A minibinder for sarcosine oxidase subunit gamma

The site on sarcosine oxidase subunit gamma from Alphaproteobacteria posed a problem of mixed chemistry. Acidic side chains lay among aromatic rings, a proline and an arginine, and much of the surface was loop. Covering such a surface displaces water from charged and nonpolar groups alike, at very different costs.

Target sequence: MHDLAALTPLGAAAPRTDRVGAISVTEVTDRAIASVSTRNGKAKPFATAAKALFGIDLPAPGQSAAGPVWTLIWTGPDQWFAEAPFATHEDIAAIAKDALGDTASVTEQTDGWVRFDIEGPTAVDMMERLCPLPARRMKTGAASRSIIEHMGSLVICRAEGRHFSVIAPRSFAGSMHHALMASARSIA

Starting minibinder, 65 residues: GVEELLRRILEAIRSDPELRRLIASAVEVKIKAVLMEDGTVVVRVRVTDKNGKKTRYIFLIPLDD

A model of the two together, with the target as the first chain:
């Protein structure tokens, strides 16, 4: 290791993009993430504070919603990831906790996860080989937990048929990248 | 517990001579940790040097429970 530069989940100094045929697989490293969950009995004040902070409504189960700065992703009952650019929201959990107060439990999630974005006209074919989700029926914003080669994953449809994100624990980055590349090659 | 996690974070920092030197000469150091469901802790050490350059160093601490 040369300097103490940031290492990506794949262990490099910079995120990588791989192209296989019409598919690109991109390691995304410029997002900050917090987990926010409604405290018991606080659903209404939480929804009000969340709308004021994020500028978007809380997405329903199985959905995500994107605004100009914030993206919200449903991750389970009464629980969402809140996502924003790392460059401007490095302290994302503190920002969210200050605004949400006693309505929510907030935990830092940045750097705990790896994210790969899969883009291309055949991205949906790749997703069907990777996991049991009904990728051809997923609409923009759909967000669901799944399993890819025994690795628990969060899969988000960013654009129907053409753009999906796969999020997994950071420690799975190498194995997930290998699985994604194998799938991409199989449809090339 | 918290005390054991802090001890392991400090040991990881001390075991990396470049990180120790960077911290010693830094104008700002931020440390954050994320506990994953599998017991792994992901630690970010973000260092700002005298010239304003920001570098983040990431390491994983496997906690056996």
């Amino acid at each position: 290791m040369h300097d103490l530069a940031a290492l990506t989940p794949l262990g490099a100094a910079a995120p990588r993009t791989d192209r296989v045929g019409a598919i690109s697989v991109t390691e995304v490293t410029d997002r900050a993430i917090a987990s926010v969950s409604t405290r018991n009995g606080k659903a209404k004040p939480f929804a009000t504070a969340a709308k004021a902070l994020f500028g978007i409504d809380l997405p329903a189960p199985g959905q995500s919603a994107a605004g100009p700065v914030w993206t919200l992703i449903w991750t389970g009952p009464d629980q969402w990831f809140a996502e924003a650019p790392f460059a401007t929201h490095e302290d994302i959990a503190a920002i969210a906790k200050d605004a949400l107060g006693d309505t929510a439990s907030v935990t830092e999630q940045t750097d705990g996860w790896v994210r790969f974005d899969i883009e291309g006209p055949t991205a949906v074919d790749m997703m069907e080989r990777l996991c049991p989700l009904p990728a051809r029926r997923m609409k923009t914003g759909a967000a669901s937990r799944s399993i890819i080669e025994h690795m628990g994953s969060l899969v988000i449809c960013r654009a129907e048929g053409r753009h999906f994100s796969v999020i997994a624990p950071r420690s799975f980055a190498g194995s997930m990248h290998h699985a994604l590349m194998a799938s991409a090659r199989s449809i090339a | 517990g918290v005390e054991e996690l802090l001890r392991r974070i400090l040991e990881a920092i001390r075991s990396d001579p470049e990180l120790r030197r960077l911290i010693a000469s830094a104008v700002e150091v931020k440390i954050k940790a994320v506990l994953m469901e599998d017991g792994t802790v992901v630690v970010r050490v973000r260092v700002t040097d005298k010239n304003g350059k920001k570098t983040r160093y990431i390491f994983l601490i496997p906690l056996d429970d």

All structures and binding effects described here were predicted by a model, and none was observed in an experiment.

At the start, three binder strands faced the site. Binder Lys30 and Lys32 formed salt bridges with target Asp91, binder Arg46 with target Glu90, and binder Arg44 and Arg56 with target Asp111. The binder's Val34, Met36, Val42, Ile58 and Leu60 added nonpolar contact. Each variant was made from the best design so far.

With Met36 to Arg in its first strand, the binder was expected to bind far less avidly than the starting design. The methionine had rested against target Gly112, Trp113 and Pro169, a largely nonpolar patch that probably offered a charged group little in return for its lost water. The variant could not be placed reliably on the target, and Met36 stayed.

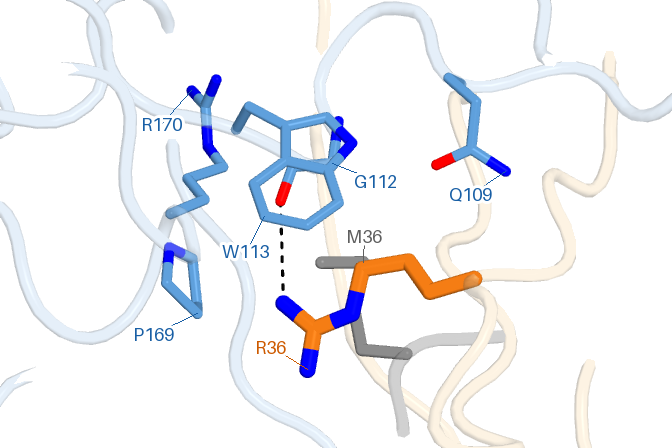
Binder Met36 to Arg near target Gly112, Trp113 and Pro169, with the old side chain in gray, the new one in orange and target residues in blue. Throughout, dashed lines are the polar contacts of just the one model drawn; the text counts only contacts that most of the models share.

Leu22 to Phe, in the binder's second helix, was roughly neutral for predicted affinity. Neither side chain made a lasting contact with the target, so the ring apparently had nothing to add. The swap was not kept.

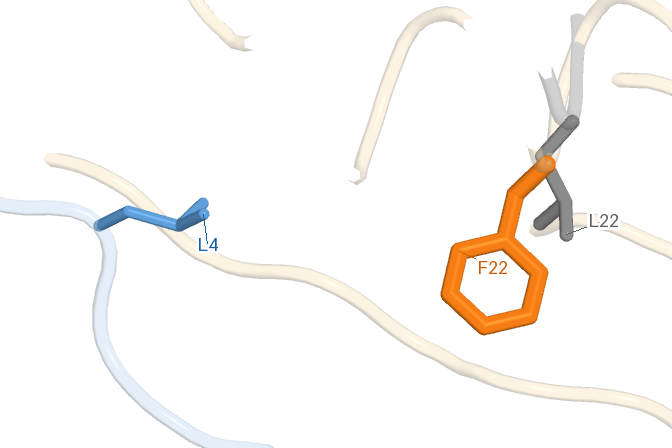
Binder Leu22 to Phe, with target Leu4.

With Val42 to Thr in the second strand and Arg56 to Leu in the third, computed affinity fell sharply. The valine had touched target Asp111 and Gly112, while the arginine had lain against target Phe86 and paired with Asp111. No dependable complex emerged for the variant. The added polarity, the lost charge or both could have been responsible, and both swaps were dropped.

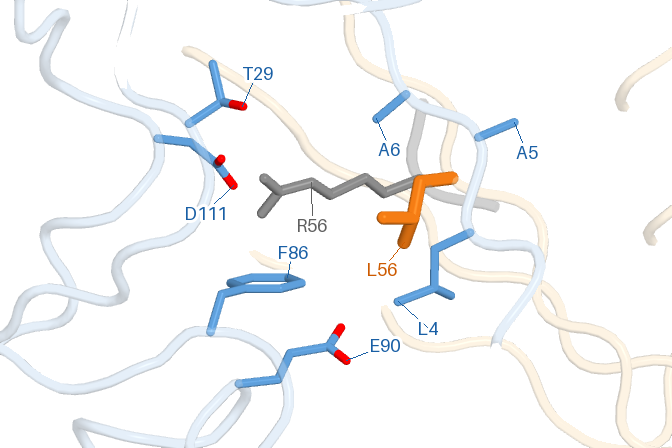
Binder Arg56 to Leu, with target Phe86, Glu90 and Asp111.

The predicted affinity of the Arg56 to Tyr variant came out ahead of the starting design. Tyrosine gave up the salt bridge to target Asp111 but stayed against Phe86 and hydrogen bonded to Glu90, suggesting that a ring with a polar tip suited these neighbours. The binder also shifted: its Lys32 gained a hydrogen bond to the backbone of target Glu90, its Arg44 settled against target Asp111, and its Met36 left target Trp113 and Pro169. This became the best design so far.

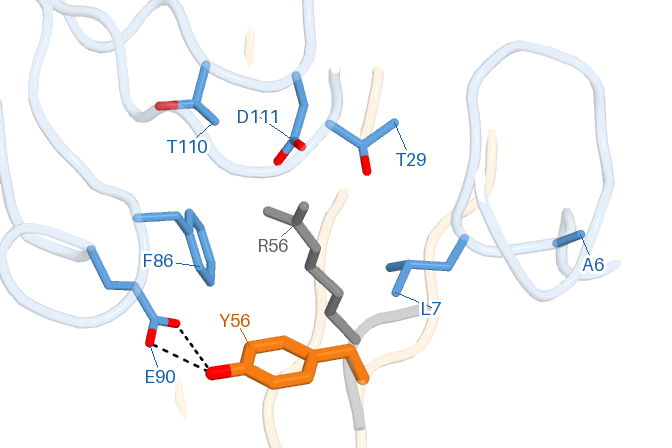
Binder Arg56 to Tyr, with target Phe86, Glu90 and Asp111.

A binder adding Leu60 to Met, in the third strand, was expected to bind about as avidly as the best design so far. In the shifted complex the leucine had no stable partner, and methionine only grazed target Arg170. Small contact changes elsewhere brought no net benefit, so Leu60 remained.

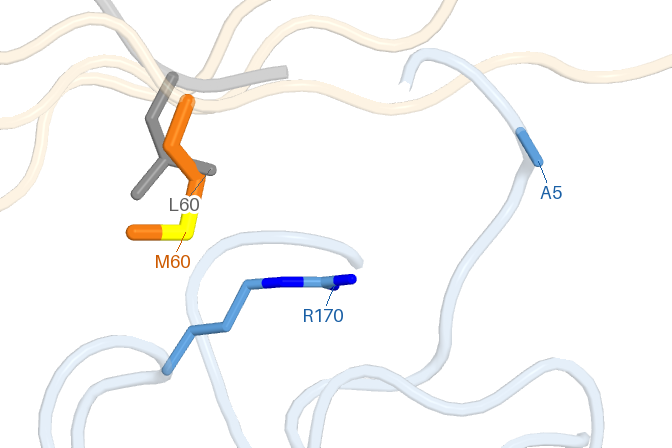
Binder Leu60 to Met, with target Ala5 and Arg170.

Ile58 to Arg, on the same strand, was modelled as an affinity-reducing swap. Isoleucine had made nonpolar contact with target Leu7. Arginine formed a salt bridge with target Asp111 but also brought its positive charge near target Arg170. That repulsion and the lost nonpolar contact may have outweighed the new pairing, and Ile58 was retained.

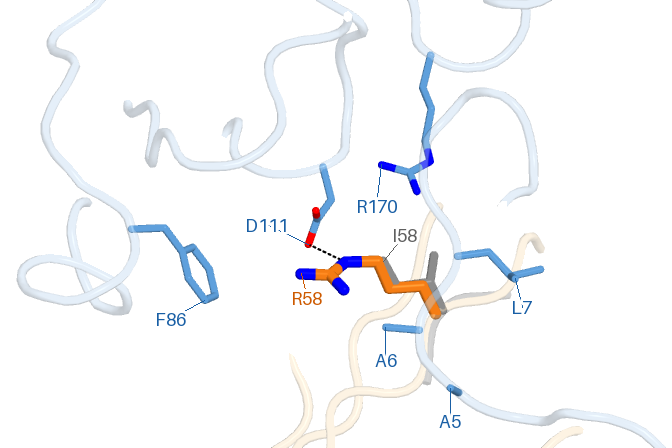
Binder Ile58 to Arg, with target Leu7, Asp111 and Arg170.

With Phe59 to Ile and Pro62 to Asp, both in the third strand, predicted affinity rose. Isoleucine kept the phenylalanine's contact with target Leu4 and added Asp3, while binder position 62 had no steady partner before or after. Binder Leu60 gained a backbone hydrogen bond with target Asp3, so the strand may have paired better with the target's N-terminal segment. Neither swap could be credited alone, and both were carried forward.

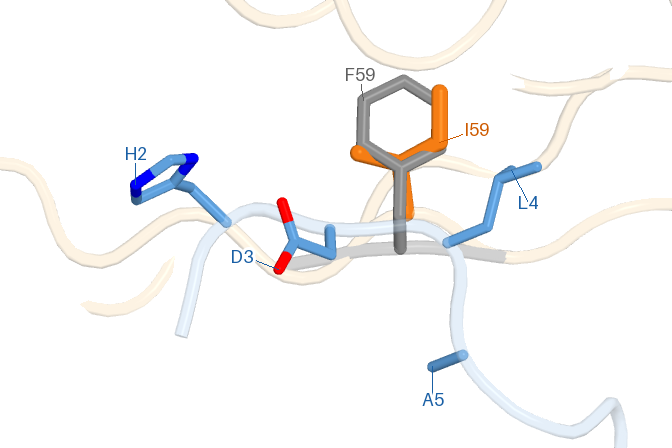
Binder Phe59 to Ile, with target His2, Asp3, Leu4 and Ala5.

The computed affinity of the Lys30 to Arg variant came out about even with the best design so far. Either side chain reached from the first strand to form a salt bridge with target Asp91, which seemed to accept both forms of positive charge. Lys30 stayed.

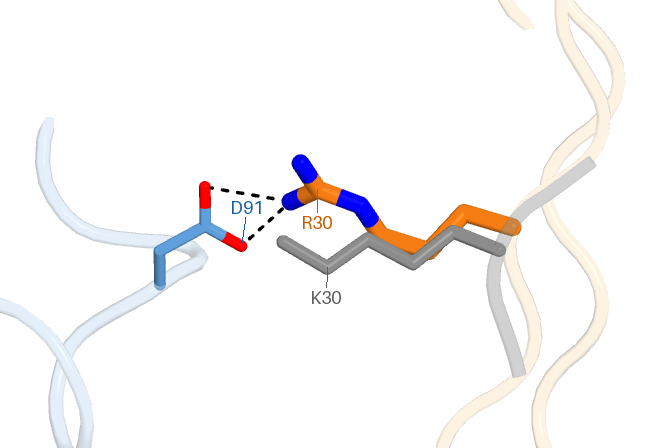
Binder Lys30 to Arg, with target Asp91.

The binder with Arg44 to Tyr, in the second strand, was predicted to bind far less avidly. Arginine had lain against target Phe86 and neutralised Asp111, and with tyrosine no trustworthy placement was found. The same exchange had helped at binder position 56, but Arg44 had then still been available to pair with that aspartate. Removing this remaining salt bridge was the likely cost, and the swap was rejected.

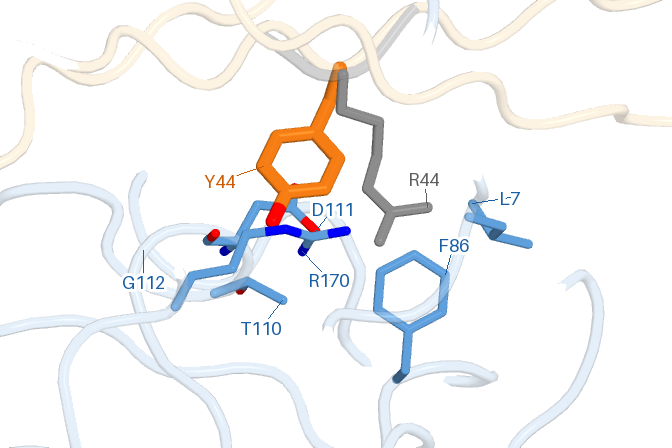
Binder Arg44 to Tyr, with the variant laid onto the earlier design's pose beside target Phe86, Asp111 and Arg170.

Arg8 to Lys in the first helix, together with Arg46 to Tyr in the second strand, reduced predicted affinity. Binder position 8 lost only a faint contact with target Met1. At position 46, a hydrogen bond replaced the salt bridge to target Glu90, and binder Tyr56 lost both its own hydrogen bond to that glutamate and its contact with target Phe86. This disturbance seemed the likelier cause, although the swaps were not separated. Neither was kept.

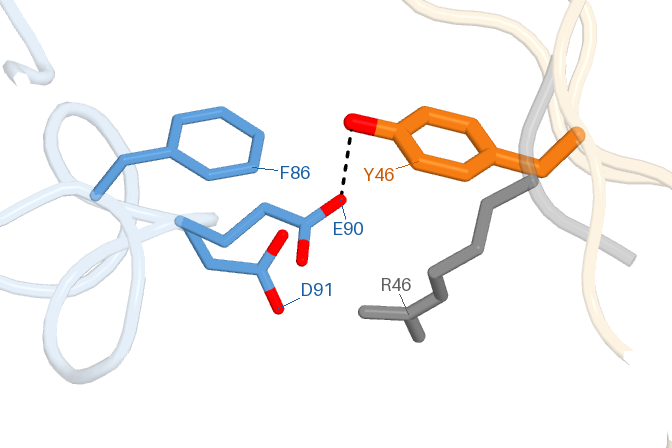
Binder Arg46 to Tyr, with target Phe86, Glu90 and Asp91.

With Tyr56 to Gly, modelled affinity fell. The ring's contacts with target Phe86 and Glu90 disappeared, leaving a marginal touch on target Leu7, and binder Arg46 no longer lay closely against Glu90. Glycine also tends to loosen a strand, which may have added to the loss. Tyr56 was retained.

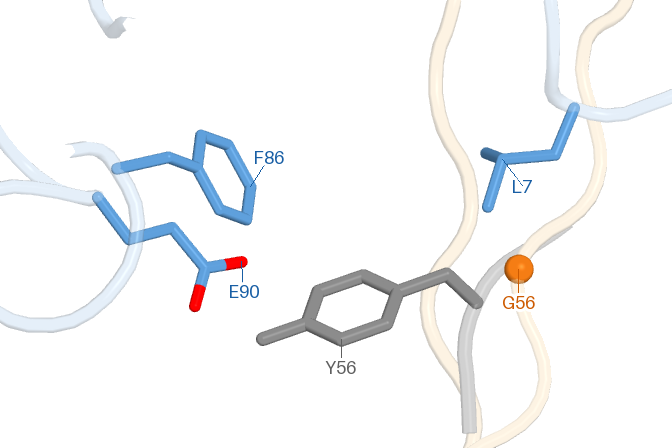
Binder Tyr56 to Gly, with target Leu7, Phe86 and Glu90.

The Tyr57 to Lys variant came out ahead in predicted affinity. This third-strand tyrosine had leaned on target Leu4, whereas lysine merely brushed target Ala6, which hardly explained the gain. The binder shifted, however: target Leu4 left binder Ala12 and Asp16 for Lys53, and binder Lys54 gained a backbone hydrogen bond to target Asp3. The benefit probably came from this new alignment along the target's N-terminal segment. The variant became the best design so far.

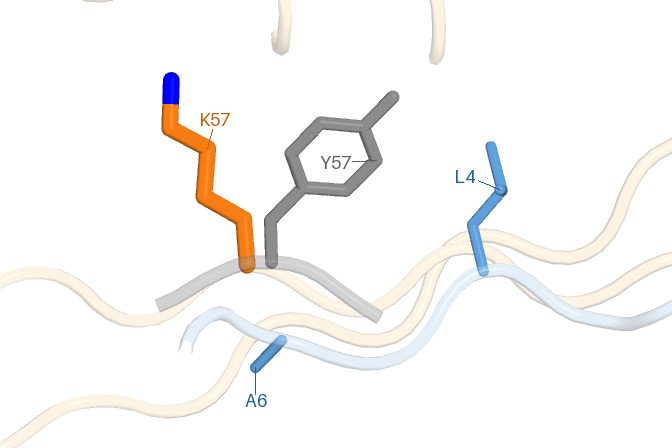
Binder Tyr57 to Lys, with target Leu4 and Ala6.

A binder carrying Val34 to Leu, in the first strand, was expected to bind less avidly. Valine had fitted against target Glu108, Gln109 and Gly112, but leucine kept only Gln109. The compact, beta-branched side chain apparently matched this surface better, despite a new hydrogen bond in the variant between binder Asp38 and target Ser171. Val34 stayed.

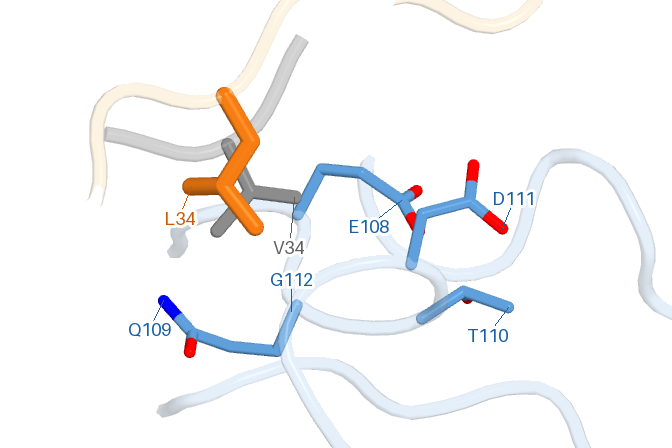
Binder Val34 to Leu, with target Glu108, Gln109 and Gly112.

Met36 to Ser combined with Lys54 to Ile was computed to be affinity-reducing. Serine hydrogen bonded to the backbone of target Gly112 but lost the methionine's contacts with Trp113 and Pro169. Isoleucine, in the third strand, kept none of the lysine's hydrogen bonds to target Asp3 and Leu4. The binder moved, and its Glu37 reached target Trp113 and Arg145, evidently without making up the difference. Either swap could have contributed, and both were discarded.

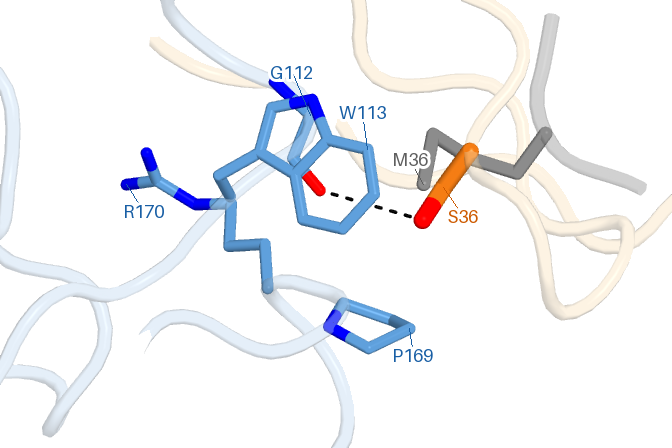
Binder Met36 to Ser, with target Gly112, Trp113 and Pro169.

With Lys30 to Arg, now tried on the design containing Lys57, predicted affinity stayed about where it was. The salt bridge to target Asp91 was again preserved, and the binder kept Lys30.

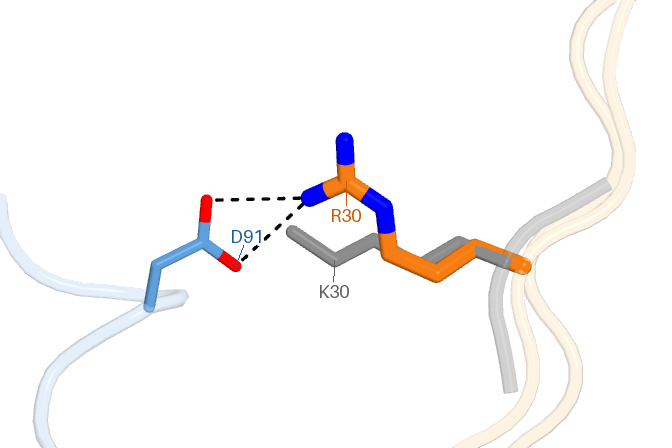
Binder Lys30 to Arg, beside target Asp91.

The variant with Arg44 to Met and Arg46 to Ala came out far behind in predicted affinity. The second strand lost its salt bridges to target Asp111 and Glu90, and the binder adopted a different pose, with methionine against target Thr88 and His89 and alanine making no lasting contact. The arginines had probably helped set the binder's orientation, though their shares could not be separated here. Both were retained.

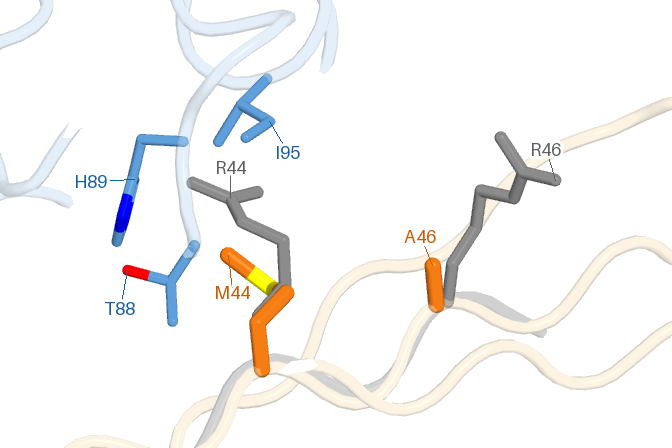
Binder Arg44 to Met and Arg46 to Ala, with the old binder laid onto the new pose near target Thr88, His89 and Ile95.

The best design overall carried Arg56 to Tyr, Tyr57 to Lys, Phe59 to Ile and Pro62 to Asp. It was predicted to bind far better than the start, and its interface was modelled with confidence.

Final sequence: GVEELLRRILEAIRSDPELRRLIASAVEVKIKAVLMEDGTVVVRVRVTDKNGKKTYKIILIDLDD

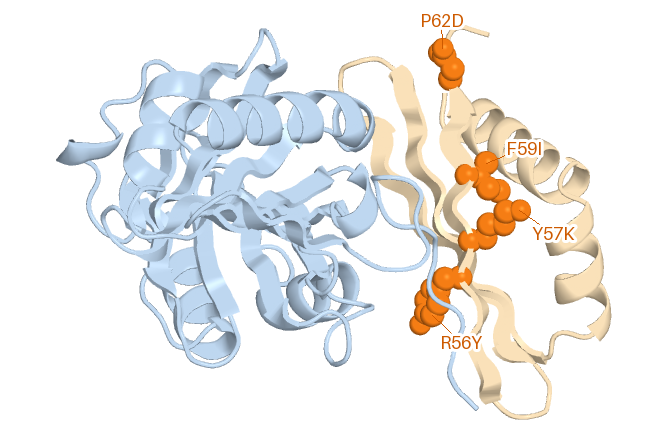
The whole final complex, with the target in pale blue, the binder in pale orange and side chains that differ from the start as orange spheres.

Taken together, the predictions favoured a binder that met the target's acids with positive charge: arginine at 44 for target Asp111, arginine at 46 for target Glu90, and lysine or arginine at 30 for target Asp91. Binder Lys32 paired with target Glu108 in the final complex but was never varied. Beside these charges, the preferred binder residues were a compact valine at 34, methionine at 36 against target Trp113 and Pro169, isoleucine at 58, and tyrosine at 56 spanning target Phe86 and Glu90. Binder residues 53 to 56 held the target's N-terminal segment, partly through backbone hydrogen bonds, an arrangement that appeared with lysine at 57.

The predictions argued against placing arginine at binder position 36, on the nonpolar patch, or at 58, close to target Arg170. They also disfavoured the larger leucine at 34, glycine at 56, and every variant that gave up binder Arg44 or Arg46.